Client: What is the target, and where does the binder sit on it?

Consultant: It is a segment of BAR/IMD domain containing adaptor protein 2. The site is mostly helical, with a hydrophobic patch bordered by charged, largely acidic residues.

Client: Here is the target sequence: MSLSRSEEMHRLTENVYKTIMEQFNPSLRNFIAMGKNYEKALAGVTYAAKGYFDALVKMGELASESQGSKELGDVLFQMAEVHRQIQNQLEEMPCPTSCSGSMCWS

And the starting nanobody: QVQLVESGGGLVQAGGSLRLSCAASGNLFDKTRWGWYRQTPGSQRELVATIFLRKDKSAGNTNYVDSVKGRFTISGDNAKNTVYLQMSSLKPEDTAVYYCNLYNLGSDGYPSDYYWGQGTQVTVSS

Co-folded model of the target and the binder:
């Protein structure tokens, strides 16, 4: 079996799907568009979560340098761990309409 | 890239002692924050003790959860990139998998990273 035949079958399936979405199901067309918007928003959340993790870690570092604020430092590091776990879960979410960047499976 | 290797776990009778070690391979920055955590099956991982180390200081800032104060001591050796948890007066309630955690704290243009060890089992028999 050649890679070219597998590519042709995939392309044919996409063309049939596209025709149904464009000609017979305008509400399904909107569904695809809203899926793309949701995917873009998830990418934005992932980027913001990384930035918030970095900020929490920096604050934890500053607090931990002083004996008087070391307990606050530990709370901030634990919050950073929670937010990193959230980021990891978001990065593992499936991408049904697109498979590029860090938002796709595996 | 940093890897953590824990050691020193095992089986001990109540009232006994164990010393856990966590050694980091790779390059560490001037400031590091290390933690020992523990977890029993079906529970969330809980913080036990932390130490904040600087390479230009001989002693680190330590913190402990109340249930281990006076019994456990965390310490660090910057020359060996290693931290220790000395556990004394051990109780059956201390039975858990113990995990080492490290934040390698970056500065100006160098991002911070964090790492977990794979854990070492501590079992305290009554």
């Amino acid at each position: 079996m050649s890679l070219s035949r597998s590519e042709e079958m995939h392309r044919l399936t996409e063309n049939v799907y596209k025709t149904i979405m464009e000609q017979f199901n305008p509400s399904l067309r909107n569904f695809i568009a809203m899926g793309k918007n949701y995917e873009k928003a998830l990418a934005g959340v992932t980027y913001a979560a990384k930035g918030y993790f970095d900020a929490l870690v920096k604050m934890g570092e500053l607090a931990s340098e002083s004996q008087g604020s070391k307990e606050l430092g530990d709370v901030l590091f634990q919050m950073a761990e929670v937010h990193r776990q959230i980021q990891n879960q978001l990065e593992e979410m499936p991408c049904p309409t697109s498979c590029s960047g860090s938002m796709c499976w595996s | 890239q940093v890897q953590l290797v824990e050691s020193g776990g095992g089986l001990v009778q109540a009232g006994g002692s164990l010393r856990l070690s966590c050694a980091a391979s790779g390059n560490l920055f001037d400031k590091t924050r290390w933690g020992w955590y523990r977890q029993t099956p079906g529970s969330q991982r809980e913080l036990v003790a932390t130490i904040f180390l600087r390479k230009d200081k001989s002693a680190g800032n330590t913190n402990y959860v109340d249930s281990v104060k006076g019994r456990f001591t965390i310490s660090g050796d910057n020359a060996k990139n290693t931290v220790y948890l000395q556990m004394s007066s051990l109780k059956p309630e201390d039975t858990a998998v113990y995990y080492c955690n490290l934040y390698n704290l970056g500065s100006d243009g160098y991002p911070s990273d964090y790492y977990w060890g794979q854990g070492t089992q501590v079992t305290v028999s009554s």

Consultant: Numbering runs sequentially along each chain, not by an antibody scheme. All structures and outcomes here are computed, with no experimental confirmation.

At the start, the binder's Tyr103, Leu105 and Tyr114 in CDR3 cover the target's patch of Phe53, Val57 and Phe77. In CDR1, Lys31 pairs with target Glu61 and Glu65, and Arg33 with target Asp74. Each variant is compared with the baseline, the best design so far.

Client: Suppose the binder gets Lys31→Glu + Thr50→Ser + Leu105→Met. What happens to binding?

Consultant: It would probably weaken sharply. No reliable pose emerges. Glu31 would put a negative charge where lysine paired with target Glu61 and Glu65, so repulsion is plausible. But Thr50 in CDR2 hydrogen-bonded to target Asp74, and Leu105 lay against target Glu61 and Phe77, so any of the mutations could contribute.

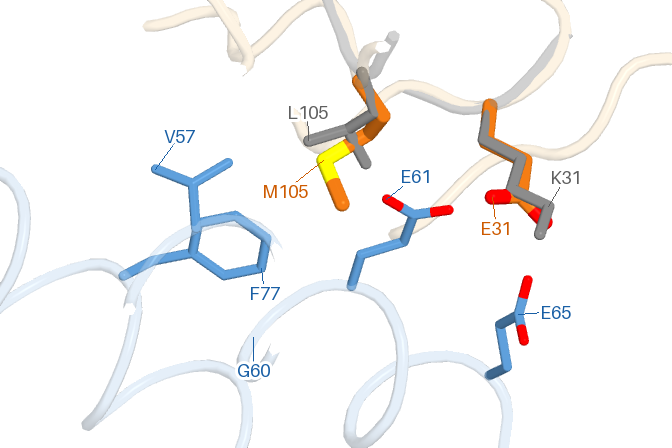
Leu105→Met and Lys31→Glu overlaid on the earlier pose near target Glu61, Glu65 and Phe77, with old side chains gray, new ones orange and target residues blue. These views use one predicted model apiece and draw its polar contacts as dashes; the text counts only contacts that most of the models share.

Client: Judge Arg54→Lys + Leu105→Asn + Tyr114→Phe: does binding drop?

Consultant: No, it is predicted to climb, and this becomes the baseline. Phe114 keeps tyrosine's contacts with target Phe53 and Arg84 and adds Glu81. Asn105 only grazes the surface leucine covered, while Lys54 in CDR2, like arginine before it, just brushes target Glu65. The binder's Thr50 also gains a hydrogen bond to target Lys70. Phe114's wider packing may help, but the credit is shared.

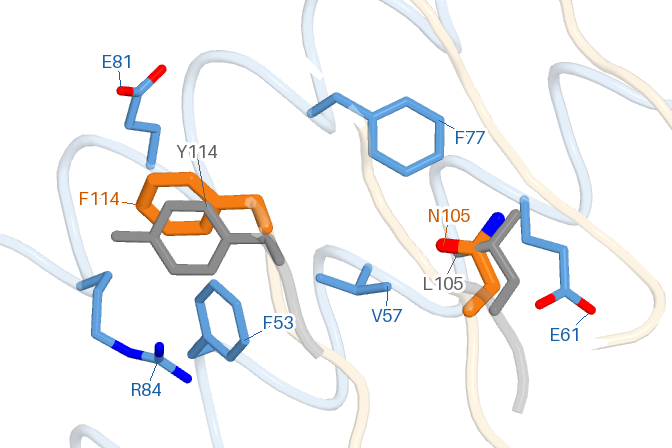
Tyr114→Phe and Leu105→Asn beside target Phe53, Phe77, Glu81 and Arg84.

Client: Phe52→Tyr + Lys55→Arg + Phe114→Tyr would impair recognition. True?

Consultant: True, a severe impairment is predicted. The binder has no dependable placement. Its Phe52, in CDR2, rested against target Glu61, Ser64, Glu65 and Lys70, while Lys55 had no lasting contact. That casts suspicion on the hydroxyls added at 52 and 114, without separating them.

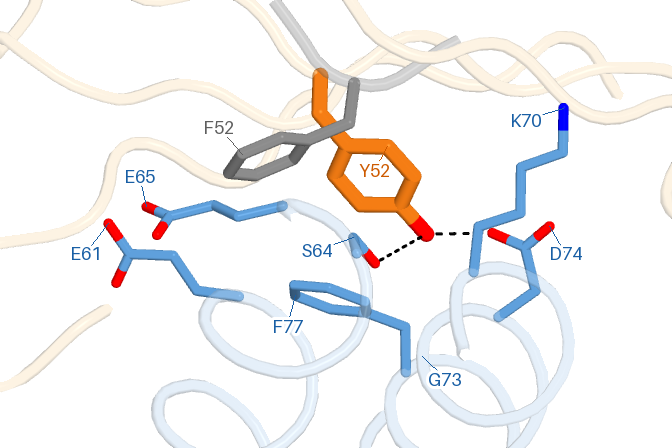
Phe52→Tyr among target Glu61, Ser64, Glu65 and Lys70.

Client: Phe52→Tyr + Gly109→Ser + Phe114→Tyr: good idea or bad for binding?

Consultant: Bad idea; predicted binding drops steeply. Again the pose is unresolved. The binder's Gly109, in CDR3, made no steady contact, so the tyrosines shared with the previous variant are the likelier cause.

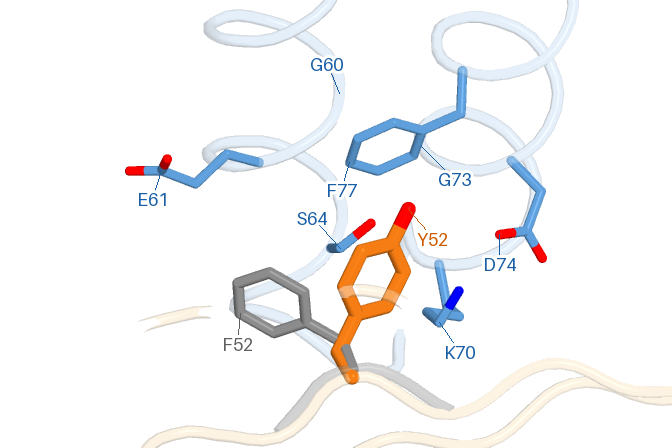
Phe52→Tyr overlaid on the earlier pose near target Glu61, Ser64 and Lys70.

Client: Classify Phe52→Tyr alone: affinity-enhancing, affinity-reducing or neutral?

Consultant: Strongly affinity-reducing, by prediction. On this baseline, a single added hydroxyl leaves no credible pose. Tyrosine looks chemically reasonable beside the target's glutamates, so the old contacts don't explain the loss.

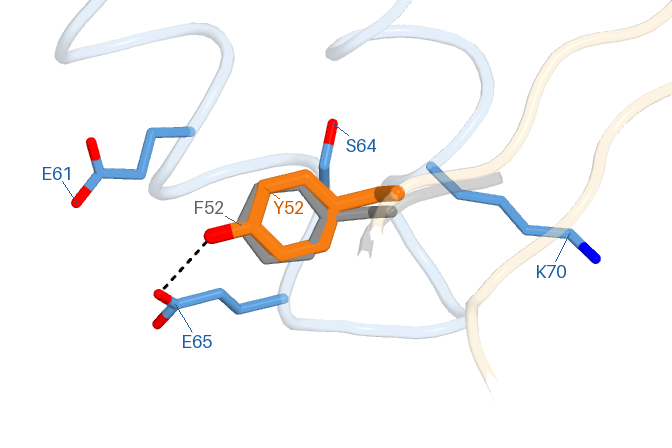
Phe52→Tyr with target Glu61, Ser64, Glu65 and Lys70.

Client: And if Phe114→Tyr goes in alone?

Consultant: Binding would likely weaken a great deal. The ring sat against target Phe53, Glu81 and Arg84, and now no trustworthy pose appears. Either tyrosine is therefore enough to upset this baseline. The starting design did dock with Tyr114, so the surrounding sequence seems to matter.

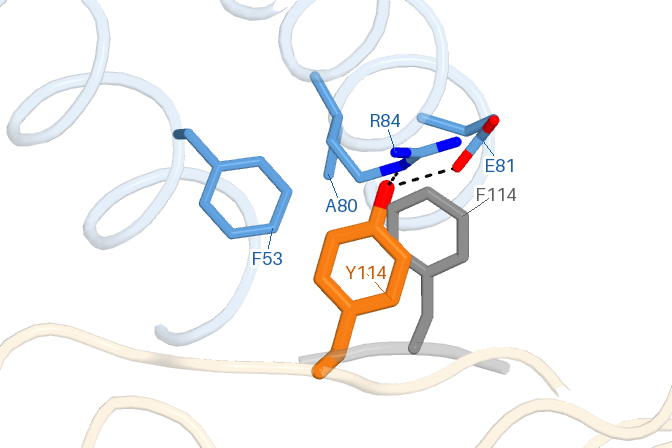
Phe114→Tyr near target Phe53, Ala80, Glu81 and Arg84.

Client: Does binding drop with Lys31→Gly + Phe52→Met + Phe114→Tyr?

Consultant: Yes, it is expected to drop heavily. The placement is uncertain. Glycine cannot form lysine's salt bridges to target Glu61 and Glu65, and methionine replaces a flat ring with a flexible chain. Since Tyr114 is damaging alone, though, this says little about those mutations.

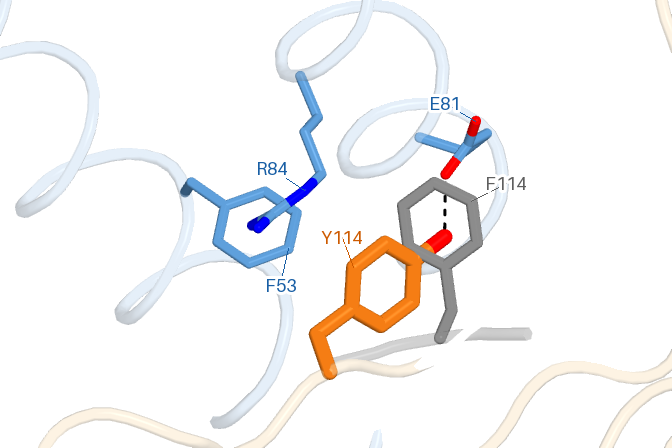
Phe114→Tyr next to target Phe53, Glu81 and Arg84.

Client: True or false: Phe52→Tyr + Asn105→Leu + Ser107→Asp would impair recognition.

Consultant: False; predicted recognition improves, and all three mutations join the baseline. Tyr52 stays against target Ser64, Glu65 and Lys70 and now hydrogen-bonds to Glu65. Leu105 restores packing on target Glu61 and Phe77, which asparagine hardly reached. Asp107 in CDR3, like serine, makes no steady contact. The binder's Tyr103 gives up a hydrogen bond to the backbone of target Glu81.

Tyr52 was harmful alone, so its companions matter. Perhaps leucine steadies the binder enough for the hydroxyl to find its partner, though Asp107 could act indirectly.

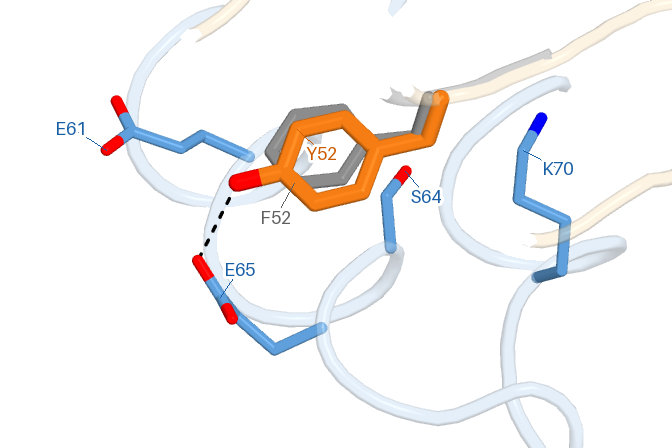
Phe52→Tyr alongside target Glu61, Ser64, Glu65 and Lys70.

Client: Is Arg33→Tyr + Tyr52→Leu + Ser112→Pro a good idea?

Consultant: No, modelled binding falls a long way. The binder adopts a different pose. Tyr33 loses arginine's salt bridge to target Asp74 and lies across the hydrophobic patch, hydrogen-bonding to Glu81. Leu52 moves from target Glu65 toward Val57 and Phe77. Pro112 in CDR3 meets target Lys50 and Asp54, whereas serine skimmed Phe53, Val57 and Arg84. The new packing apparently cannot replace the original polar anchors.

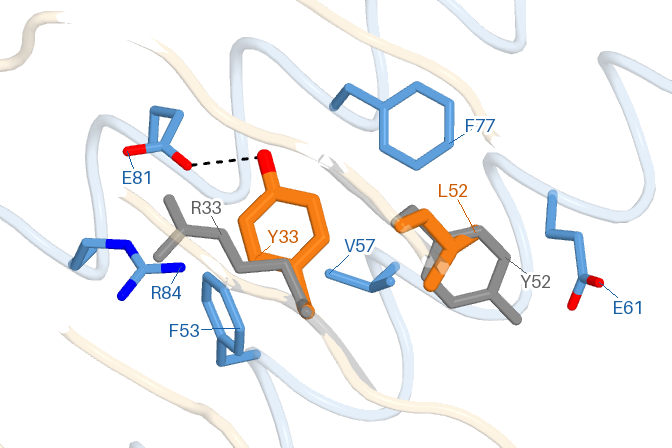
Arg33→Tyr and Tyr52→Leu, with the old binder laid onto the new pose, near target Phe53, Val57, Phe77 and Glu81.

Client: How would you classify Tyr103→Asn + Asp113→His + Phe114→Leu?

Consultant: As greatly reducing predicted affinity. Tyr103 covered target Phe53, Val57 and Phe77 and hydrogen-bonded to Phe77's backbone; asparagine keeps only the Phe77 packing. Leu114 loses target Phe53, and His113 drops aspartate's salt bridge to target Arg84. The binder's Arg33 and Tyr37 pick up target Glu81 as Trp116 releases it. Uncovering the hydrophobic patch probably accounts for part of the loss.

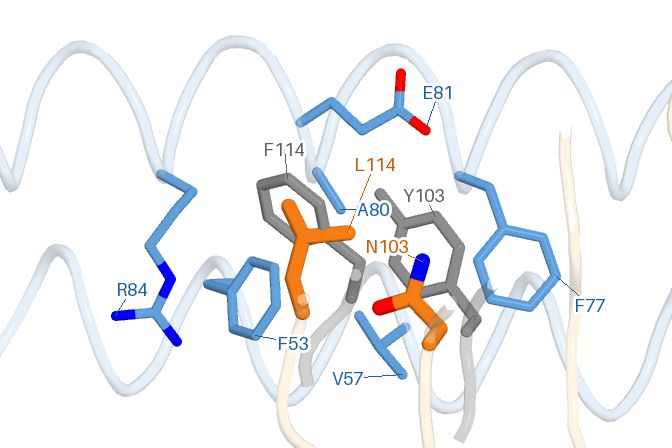
Tyr103→Asn and Phe114→Leu facing target Phe53, Val57, Phe77 and Arg84.

Client: Suppose Phe114→Tyr goes into the present baseline. What then?

Consultant: Binding would probably be much weaker. This time the ring still lies against target Phe53, Glu81 and Arg84, but other contacts shift. In the binder's framework, Trp116 loses target Glu81, Tyr37 gains a hydrogen bond to it, and Asn61 loses one to the backbone of target Glu65. The hydroxyl adds no bond of its own and may nudge the binder out of its better seating.

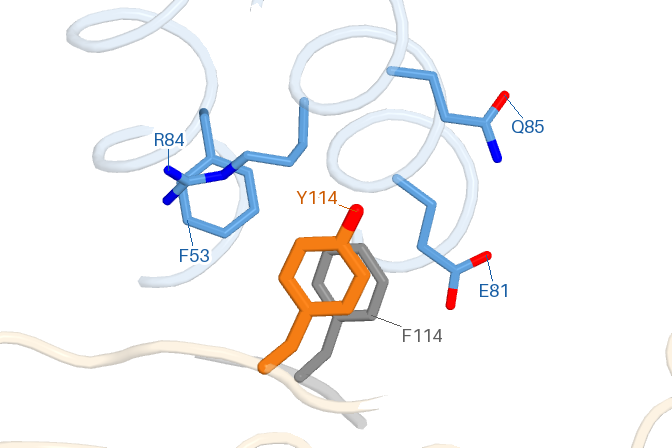
Phe114→Tyr with target Phe53, Glu81, Arg84 and Gln85.

Client: Judge Arg33→Leu + Tyr103→Arg + Phe114→Met: does binding drop?

Consultant: Yes, a large drop is predicted. No convincing pose remains. Leucine cannot pair with target Asp74, Arg103 would bring charge onto the hydrophobic patch, and methionine removes the ring beside target Phe53. Each is a plausible cost, and none is isolated.

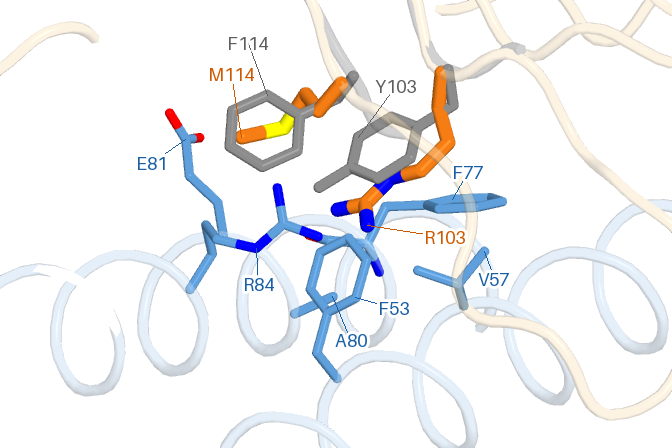
Tyr103→Arg and Phe114→Met overlaid on the earlier pose near target Phe53, Val57, Phe77 and Arg84.

Client: Arg33→Ser + Tyr52→Phe + Lys54→Ala would impair recognition. True?

Consultant: True, predicted recognition suffers badly. The binder docks differently. Ser33 leaves target Asp74 for Phe53 and Arg84, and Phe52 shifts to target Val57, Glu61 and Phe77. Target Glu65 loses both tyrosine's hydrogen bond and the salt bridge Lys54 makes in this baseline. As with the earlier change of pose, binder positions 33 and 52 are both mutated, suggesting that their polar contacts help set the orientation.

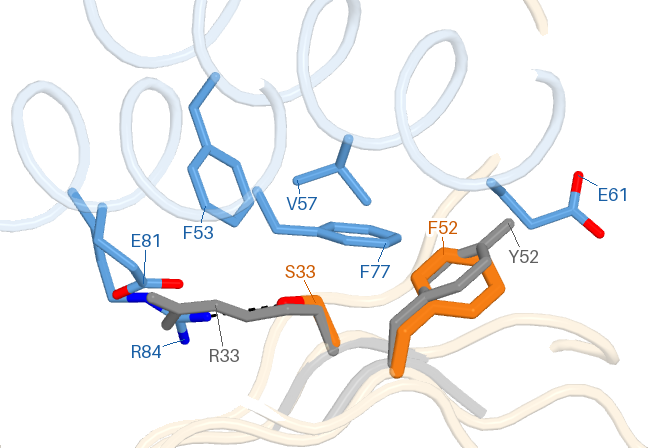
Tyr52→Phe and Arg33→Ser, with the old binder laid onto the new pose, near target Phe53, Val57, Phe77 and Arg84.

Client: Arg33→Glu + Leu105→Val + Asp113→Glu: good idea or bad?

Consultant: Bad idea; computed binding plunges. The binder finds no settled position. Glu33 would face target Asp74 with the same charge, which may outweigh any attraction to nearby target Lys70. Valine also has less reach than leucine toward target Phe77, and glutamate lengthens the side chain that paired with target Arg84.

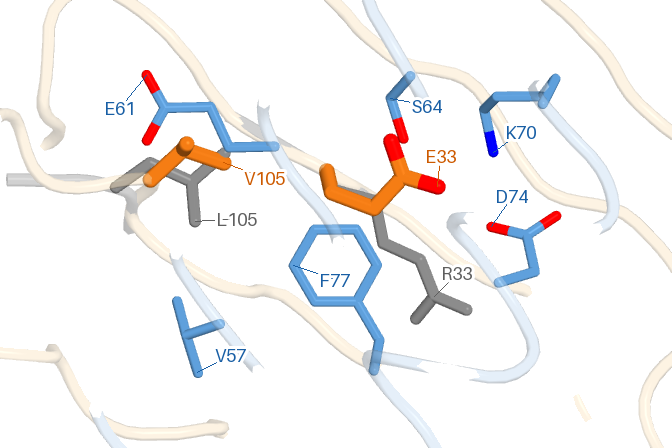
Arg33→Glu and Leu105→Val overlaid on the earlier pose near target Glu61, Lys70, Asp74 and Phe77.

Client: Classify Tyr52→His + Asp113→Glu + Phe114→Ile.

Consultant: Markedly affinity-reducing, as modelled. His52 touches target Ser64 and Phe77 but loses the hydrogen bond to Glu65. Glu113 keeps its charge yet misses target Arg84, hinting that length matters there. Ile114 holds target Phe53 and Arg84 but not Glu81. The binder's Lys31 and Thr50 also lose their bonds to target Glu65 and Asp74 respectively, so the damage looks widespread despite new framework contacts.

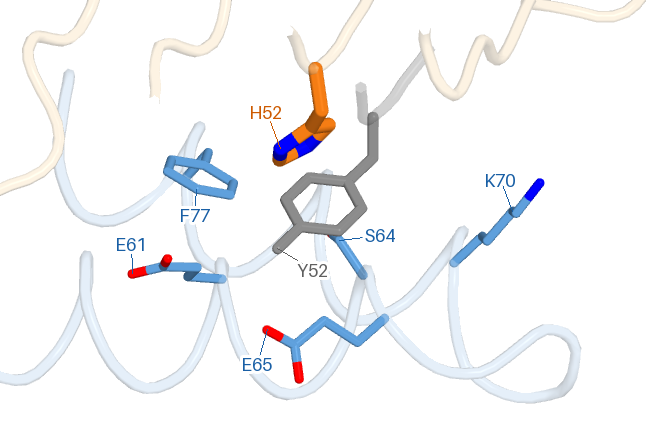
Tyr52→His near target Ser64, Glu65, Lys70 and Phe77.

Client: What would happen with Leu53→Arg in the binder?

Consultant: Binding would likely improve, and this variant becomes the baseline. Neither side chain at this CDR2 position makes steady contact with the target. The only addition is the binder's framework Leu47 settling against target Asp74. Extra positive charge might suit the acidic surface from a distance, but direct contacts don't explain the gain.

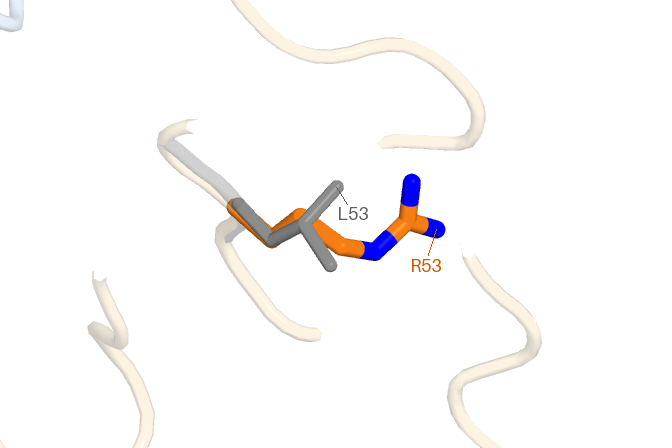
Leu53→Arg on the binder, with no target residue close enough to be drawn.

Client: Does Lys31→Arg + Thr50→Gly + Ile51→Phe make binding drop?

Consultant: Yes, it is predicted to drop sharply. There is no reliable pose to inspect. Arginine preserves the charge facing target Glu61, but glycine removes the threonine side chain where the binder hydrogen-bonded to target Lys70 and Asp74. Ile51 scarcely reached target Lys70, and a bulkier ring could distort CDR2. The cause remains open.

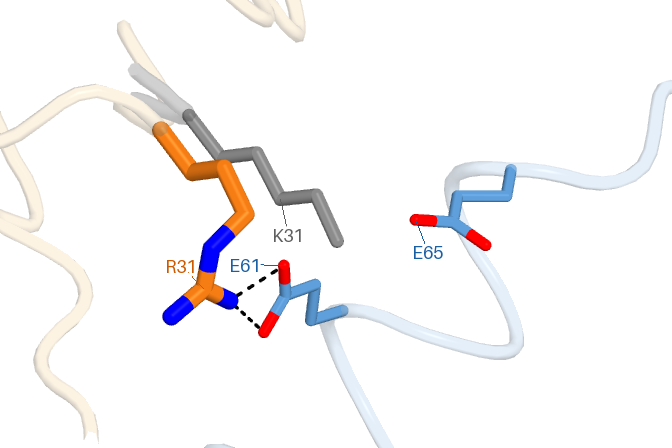
Lys31→Arg beside target Glu61 and Glu65.

Client: Tyr52→Asn would impair recognition. True?

Consultant: True, the expected impairment is large. No well-defined pose is found. Tyrosine lay against target Glu61, Ser64, Glu65 and Lys70 while hydrogen-bonding to Glu65. Asparagine can also donate hydrogen bonds, but it probably lacks the reach and broad face for both jobs.

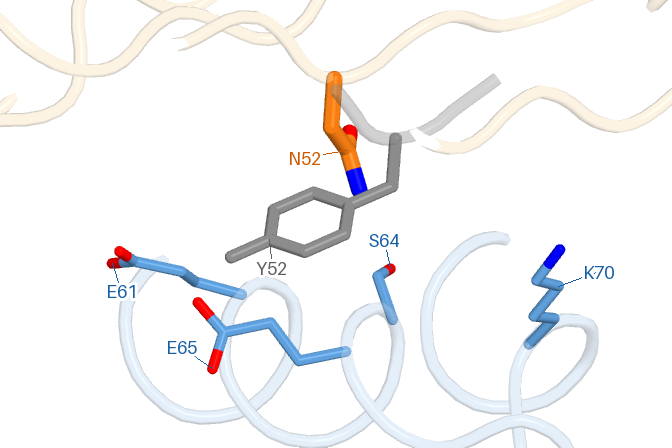
Tyr52→Asn amid target Glu61, Ser64, Glu65 and Lys70.

Client: Which design comes out best overall?

Consultant: The Leu53→Arg variant: QVQLVESGGGLVQAGGSLRLSCAASGNLFDKTRWGWYRQTPGSQRELVATIYRKKDKSAGNTNYVDSVKGRFTISGDNAKNTVYLQMSSLKPEDTAVYYCNLYNLGDDGYPSDFYWGQGTQVTVSS

Relative to the start, it carries Phe52→Tyr + Leu53→Arg + Arg54→Lys + Ser107→Asp + Tyr114→Phe, with position 105 back at leucine. Its predicted binding is far better, although confidence in the interface is only moderate.

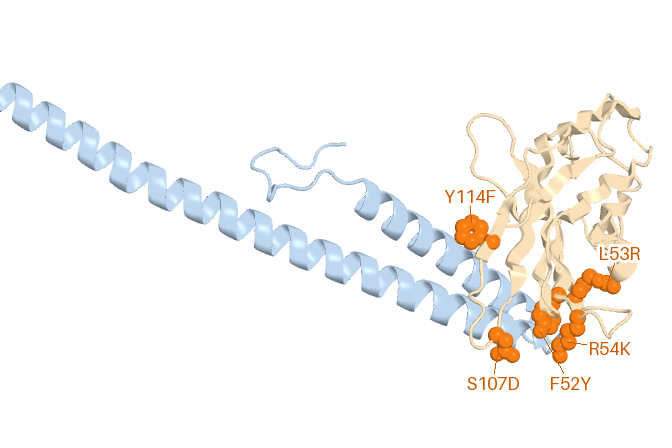
The whole final complex, with the target pale blue, the binder pale orange and side chains that differ from the start as orange spheres.

Client: So what does this target want from a binder?

Consultant: The predictions favor aromatic and hydrophobic cover over target Phe53, Val57 and Phe77, supplied by the binder's Tyr103, Leu105 and Phe114. At 114, phenylalanine is preferred to tyrosine in both direct comparisons.

Around that patch, they favor matched charges: binder Lys31 with target Glu61, Arg33 with Asp74, Lys54 with Glu65, and Asp113 with Arg84. The binder's Thr50 hydrogen-bonds to target Lys70 and Asp74, and its Trp116 to Glu81. Binder position 52 suits a large aromatic residue, with tyrosine succeeding only in designs that also carry Leu105 and Asp107. Arginine is favored at binder position 53, even without direct contact.

They disfavor a hydroxyl on the ring at binder position 114 and asparagine at 52. Acids at 31 or 33, loss of Arg33, and replacement of Tyr103 also look best avoided, though that evidence comes only from combined mutations.